Client: A loop tyrosine stands out in this site on the target, a bacterial BP74 N-terminal domain-containing protein.

The target sequence is: MPRYFAFMQREDQEFVFELTDEEKIAHARRILSGEEKQEVHVMGQIRPGAKSYNPGWDYHVLPDSVRFFQMAIEVCDANMQYVEDHLDEAGGAFLPGYYWCPWDSTLTREVAP

My starting design, a helical minibinder of 76 residues, is: SMLDYEDRLPPRLREKFRELIENIENGRREEILRRLSKEDLNEFRTKFLEVFFETGDEEVLIFLDIVDEAYRRARQ

Backbone model:
């Protein structure tokens, strides 16, 4: 069963992603409850294209690609708005492999279906 | 070890990768990095992001930092 979660950066716009893997869903819920304090940042592979669950952004994270991580990774670290503004450049020199790892991000809530 | 990931690379990069890993802690590292093309360095960045994504192996992050720095310097 897919579940949806949001994260924010220092800006006030949320980014919503889908999880289908039960272990990753449980991990996200532990982040939100405060039980998980180390691997709390969201990474994954992006693709151009809006999803109905992620309004306001012209890209999305592939659900099966989502991981949670702790240590900043400069190669794939970029703000949501910067990715939006440079989406046509992603997958080459910028965000190689479409990997995106916004370290300055905070999971905020589980989104109701 | 990092050498365990050699077979995830296209054949043309495997010898370059092995040479770099075998010299990652000595003074030959910078010479080896300078001989790599920008395309090769970006392919290392791409592949080892994938490897970290799949494995969580933090040693991969050390390698990523090294090749990313070389990539950025090559860009000038």
């Amino acid at each position: 069963m897919p579940r949806y979660f949001a994260f924010m950066q220092r800006e006030d716009q949320e980014f919503v992603f889908e999880l289908t893997d039960e272990e990753k869903i449980a991990h996200a819920r532990r982040i939100l409850s405060g039980e998980e304090k180390q691997e709390v940042h969201v990474m994954g592979q992006i693709r151009p294209g809006a999803k109905s669950y992620n309004p306001g952004w012209d890209y999305h994270v592939l659900p099966d690609s989502v991981r949670f991580f702790q240590m900043a990774i400069e190669v794939c670290d970029a703000n949501m708005q910067y990715v939006e503004d440079h989406l046509d450049e992603a997958g080459g020199a910028f965000l190689p492999g479409y990997y995106w790892c916004p370290w300055d991000s905070t999971l905020t809530r589980e989104v109701a279906p | 070890s990092m050498l365990d990931y050699e077979d995830r690379l296209p054949p043309r990069l495997r010898e370059k990768f092995r040479e770099l890993i075998e010299n990652i802690e000595n003074g030959r590292r910078e010479e080896i990095l300078r001989r790599l093309s920008k395309e090769d360095l970006n392919e290392f960045r791409t592949k080892f992001l994938e490897v970290f994504f799949e494995t969580g192996d933090e040693e991969v992050l050390i390698f990523l930092d090294i090749v990313d720095e070389a990539y950025r310097r090559a860009r000038q």

How should I read your answers?

Consultant: Every structure and every effect on binding I describe comes from a computational prediction, with no laboratory measurement behind it. Each step is compared with the parent sequence, the best design so far, and all swaps are in the binder.

Client: What does D68->N, in helix 5, do?

Consultant: Predicted binding is stronger. The aspartate rests against target V75, but puts its negative charge near target E74. Asparagine keeps the V75 contact with a similar shape and no charge, so relief of repulsion is the likely reason. N68 enters the parent sequence.

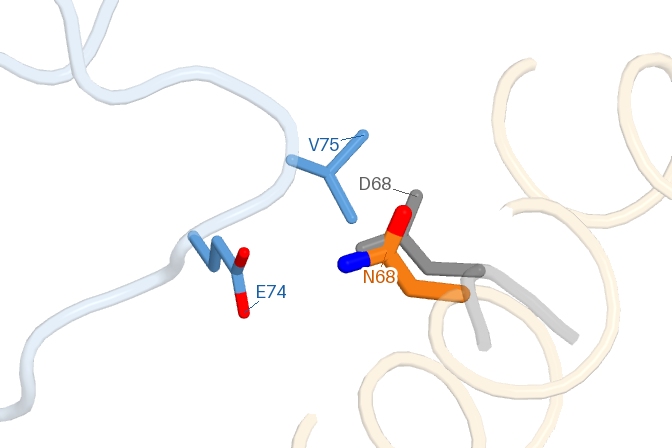
D68->N beside target E74 and V75, with the old side chain gray, the new one orange and target residues blue. These views use one predicted model apiece and draw its polar contacts as dashes; only those that persist from model to model count as bonds in the text.

Client: And R8->Y/E50->F, in helices 1 and 4?

Consultant: The pair strengthens predicted binding, and both swaps are carried forward. Position 8 has no consistent contact either way, and F50 only grazes target Y99, which E50 lies against. Binder E58 and L64 gain contacts with target M71 and V75 respectively, while binder L49 loses target V75, C76 and P96. These mixed changes offer no clear explanation, and neither swap can be credited alone.

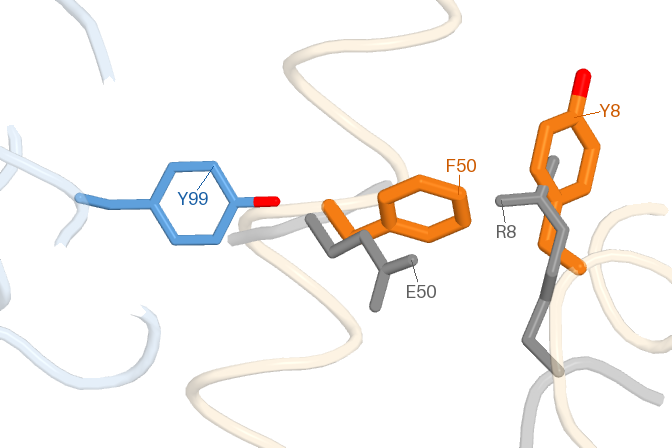
R8->Y/E50->F, shown with target Y99.

Client: How does L49->I fare in helix 4?

Consultant: Predicted binding is weaker, so L49 stays. Leucine touches target Y99 in this parent sequence, and isoleucine touches both Y99 and V75, so the contacts don't explain the loss. Isoleucine branches closer to the backbone, which may suit the helix less well.

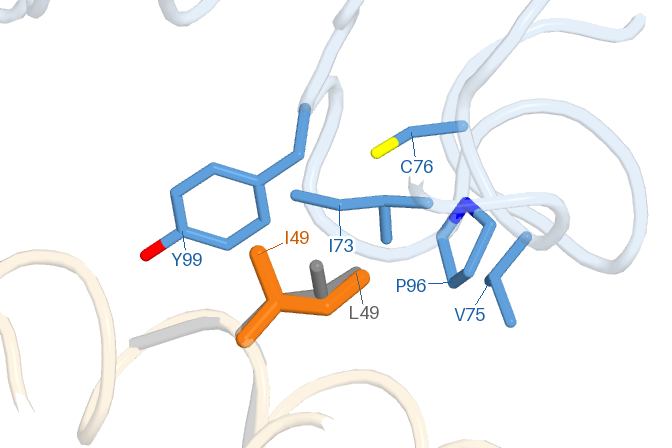
L49->I among target I73, V75, C76, P96 and Y99.

Client: What about N42->W/F52->I, in the same helix?

Consultant: This step makes predicted binding much weaker. Tryptophan leans on target G92 but gives up asparagine's hydrogen bond to its backbone. F52 nestles against target M43 and I73, whereas isoleucine only brushes R67 and I73. Binder R45 and T46 also lose target P96, and binder F53 stops packing against R67. Either swap could be responsible, and neither is kept.

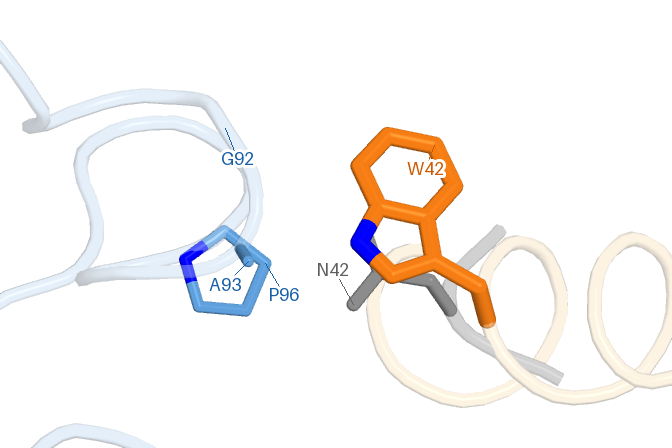
N42->W near target G92, A93 and P96.

Client: What happens with F53->N, also in helix 4?

Consultant: Binding is predicted to be stronger, and N53 joins the parent sequence. Phenylalanine covers target M43, G44, R67 and Y99. Asparagine keeps the Y99 contact and the backbone hydrogen bond to R67, and adds a hydrogen bond to the backbone of target S65. Binder L49 regains target V75 and P96, and binder F50 settles against Y99, though binder L64 slips from V75. The smaller side chain may let the helix seat better.

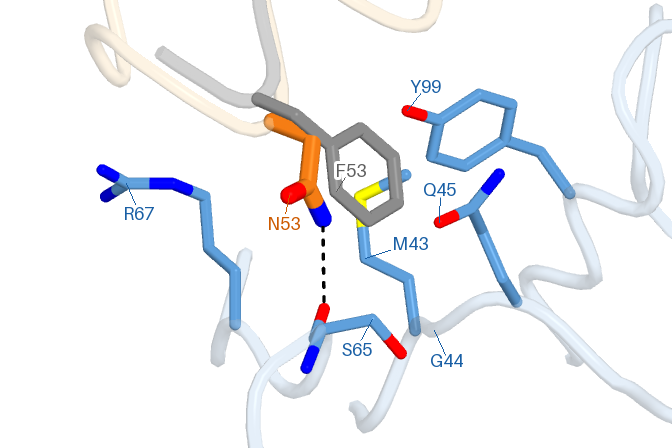
F53->N with target M43, G44, Q45, S65, R67 and Y99.

Client: And R45->M/L64->N, across helices 4 and 5?

Consultant: Predicted binding is far weaker, and the parent sequence stands. R45 lies along target V75 and P96 and hydrogen-bonds to the A93 backbone; methionine retains only V75. Binder L49 loses P96, and binder E54 loses its backbone hydrogen bond to target R67. Position 64 skims target I73 and V75 either way. That points toward the arginine's loss as the cause, though this step doesn't isolate it.

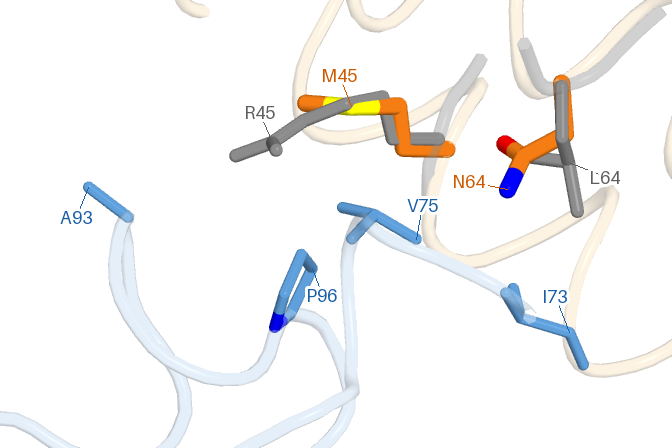
R45->M/L64->N with target I73, V75, A93 and P96.

Client: What comes of N42->Y/F50->D?

Consultant: Much weaker predicted binding, so both are dropped. Tyrosine trades the hydrogen bond to target G92 for packing against G92 and A93, while aspartate hydrogen-bonds to target Y99 in place of the ring's packing. Binder E58 gains hydrogen bonds to the backbone of target Q70 and M71, but binder T46, F52 and E54 lose their links to target P96, I73 and R67 respectively. Bulk at 42, charge at 50 or both may be unsettling the helix.

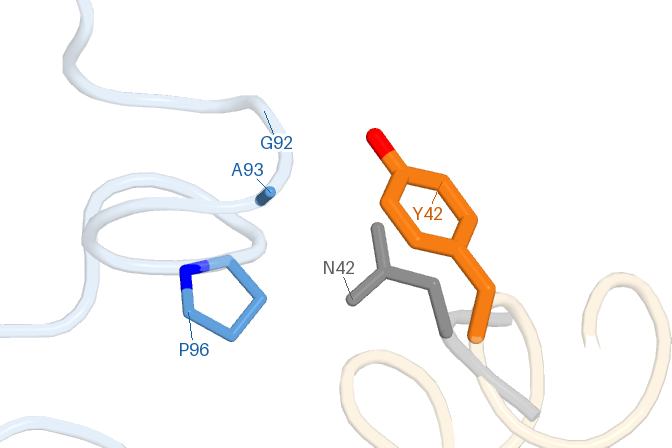
N42->Y beside target G92, A93 and P96.

Client: Does I21->V, in helix 2, change anything?

Consultant: Predicted binding is about the same. Neither residue makes a lasting contact with the target, and the binder appears to tolerate the loss of one carbon here. The parent sequence keeps I21.

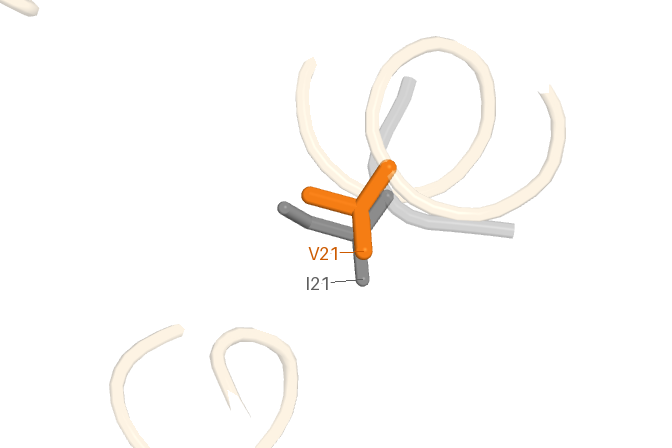
I21->V, with no target residue near enough to draw.

Client: How about N53->M?

Consultant: It leaves predicted binding essentially unchanged, so N53 remains. Methionine loses the hydrogen bond to target S65 but lies against M43, R67 and Y99, keeping the backbone bond to R67. Binder L64 gains target V75, while binder L49 and F50 lose some packing. The new nonpolar contacts may offset those losses.

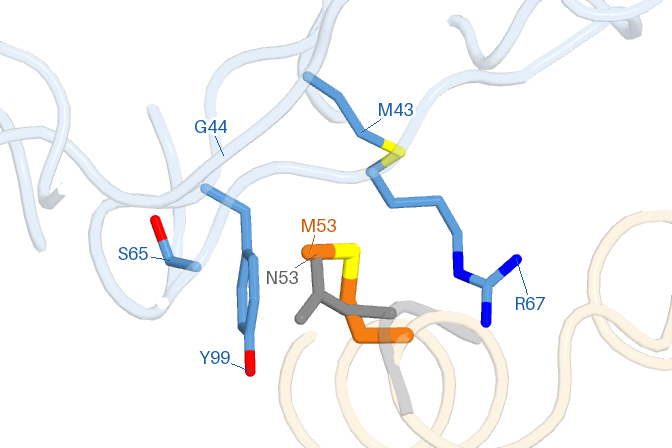
N53->M among target M43, G44, S65, R67 and Y99.

Client: And N53->E?

Consultant: Here predicted binding weakens, and the swap is set aside. Glutamate touches target S65 and Y99, hydrogen-bonds to Y99 and keeps the backbone bond to R67. It lacks the S65 hydrogen bond, but so does methionine, so the cost of partly burying a charge is a likelier explanation.

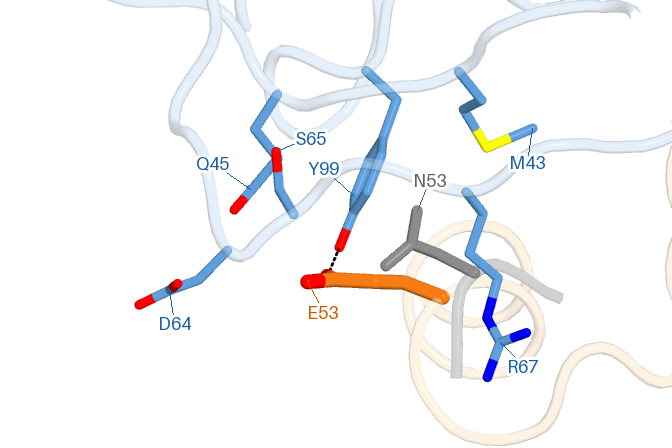
N53->E with target M43, Q45, D64, S65, R67 and Y99.

Client: What does F52->R do next door?

Consultant: Predicted binding becomes far weaker, and F52 stays. Its ring sits among target M43, R67, F69 and I73, and its backbone hydrogen-bonds to R67. The arginine variant can't be placed reliably on the target, so its contacts are unknown. A positive charge plausibly fits poorly in a largely nonpolar pocket bordered by another arginine.

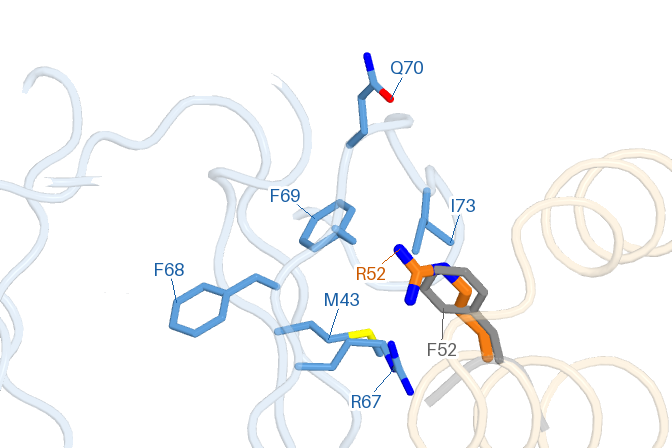
F52->R laid onto the parent sequence's pose, with target M43, R67, F68, F69, Q70 and I73.

Client: Where does F50->Y land?

Consultant: Level with the parent sequence in predicted binding. Both rings rest against target Y99, and the added hydroxyl brings no evident benefit, so F50 is retained.

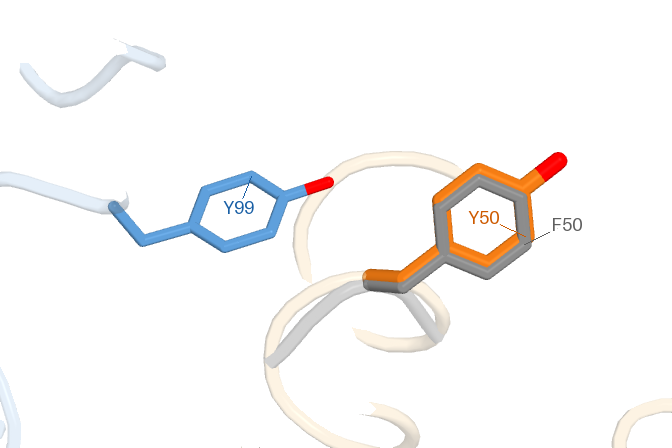
F50->Y next to target Y99.

Client: Back in helix 5, what about N68->Q?

Consultant: Predicted binding hardly moves, and N68 stays. The longer glutamine keeps target V75 and reaches E74 with a hydrogen bond, while binder L49 loses target P96. Since both neutral amides do similarly, avoiding the negative charge seems to matter more than adding that bond.

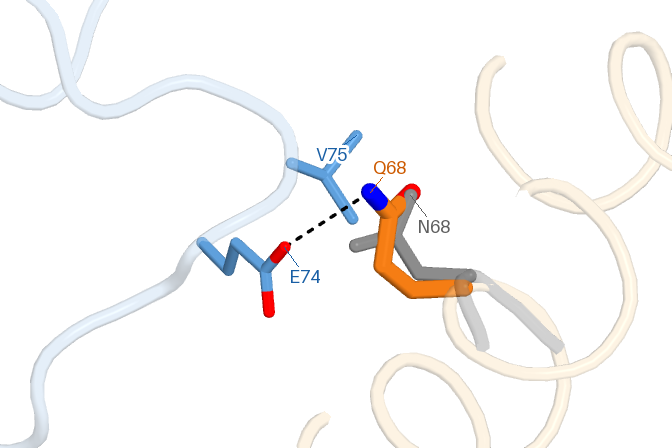
N68->Q beside target E74 and V75.

Client: What is the effect of N53->V?

Consultant: There is no real change in predicted binding, so it isn't adopted. Valine touches target M43, S65 and Y99 and keeps the backbone bond to R67, without the S65 hydrogen bond. Binder T46 gains a hydrogen bond to target G97 and binder L64 meets V75, while binder L49 loses V75 and P96 and binder E54 loses R67. These shifts apparently balance.

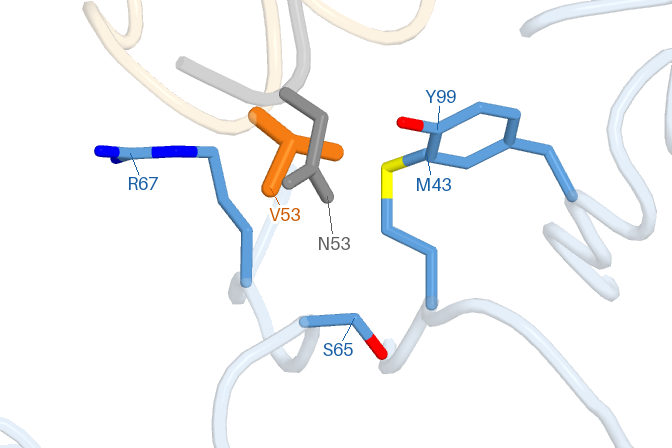
N53->V with target M43, S65, R67 and Y99.

Client: And F52->Y?

Consultant: Predicted binding holds steady, and the parent sequence keeps F52. Tyrosine makes the same contacts with target M43, R67, F69 and I73, including the backbone hydrogen bond. This suggests that the aromatic ring they share is what suits the pocket.

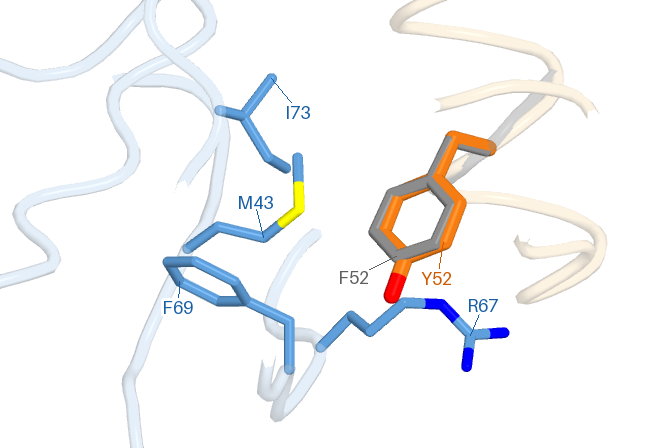
F52->Y among target M43, R67, F69 and I73.

Client: How does N42->S/F50->G compare?

Consultant: Predicted binding is comparable, and neither swap is taken up. Serine loses the hydrogen bond to target G92 and finds no stable partner, while glycine scarcely reaches target Y99. Binder R45 and L49 lose target P96, and binder L64 gains V75. Neither the amide at 42 nor the ring at 50 seems essential, so the earlier steps there may say more about unwelcome bulk or charge.

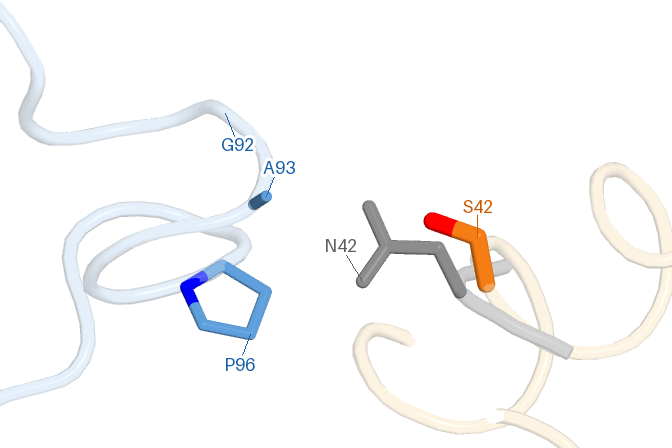
N42->S near target G92, A93 and P96.

Client: Which design is best overall?

Consultant: The one carrying R8->Y/E50->F/F53->N/D68->N. Its predicted binding is far stronger than the starting design's, and its interface is modelled with confidence.

Its sequence is: SMLDYEDYLPPRLREKFRELIENIENGRREEILRRLSKEDLNEFRTKFLFVFNETGDEEVLIFLDIVNEAYRRARQ

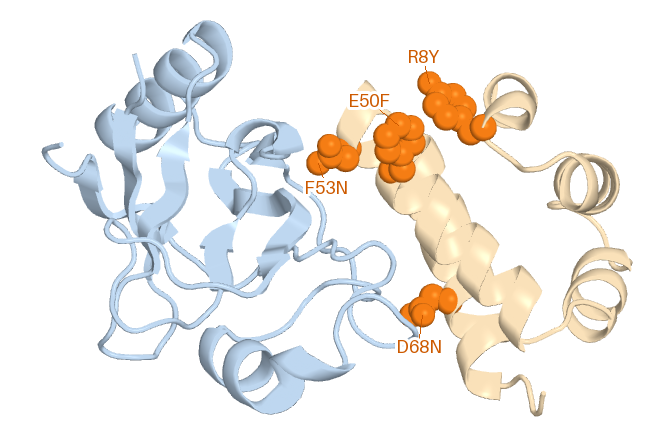
The whole final complex, with the target pale blue, the binder pale orange and side chains that differ from the start as orange spheres.

Client: So what does this target want from a binder?

Consultant: The predictions favor an interface carried by binder helix 4. Position 52 does best with an aromatic ring, phenylalanine or tyrosine, against target M43, R67, F69 and I73. Leucine is preferred to isoleucine at 49, beside target V75, P96 and Y99. Arginine at 45, reaching the target's A93 backbone, looks worth keeping, though that evidence comes from a paired swap. Position 53 favors an uncharged side chain less bulky than phenylalanine, with asparagine, methionine and valine about equal. In helix 5, binder L61 covers target M71 and I73, and a neutral amide suits position 68 beside target E74.

The predictions disfavor negative charge at binder 53 and 68, and arginine at 52. Less certainly, because those swaps come in pairs, they also argue against acidic residues at 50 and large aromatic rings at 42.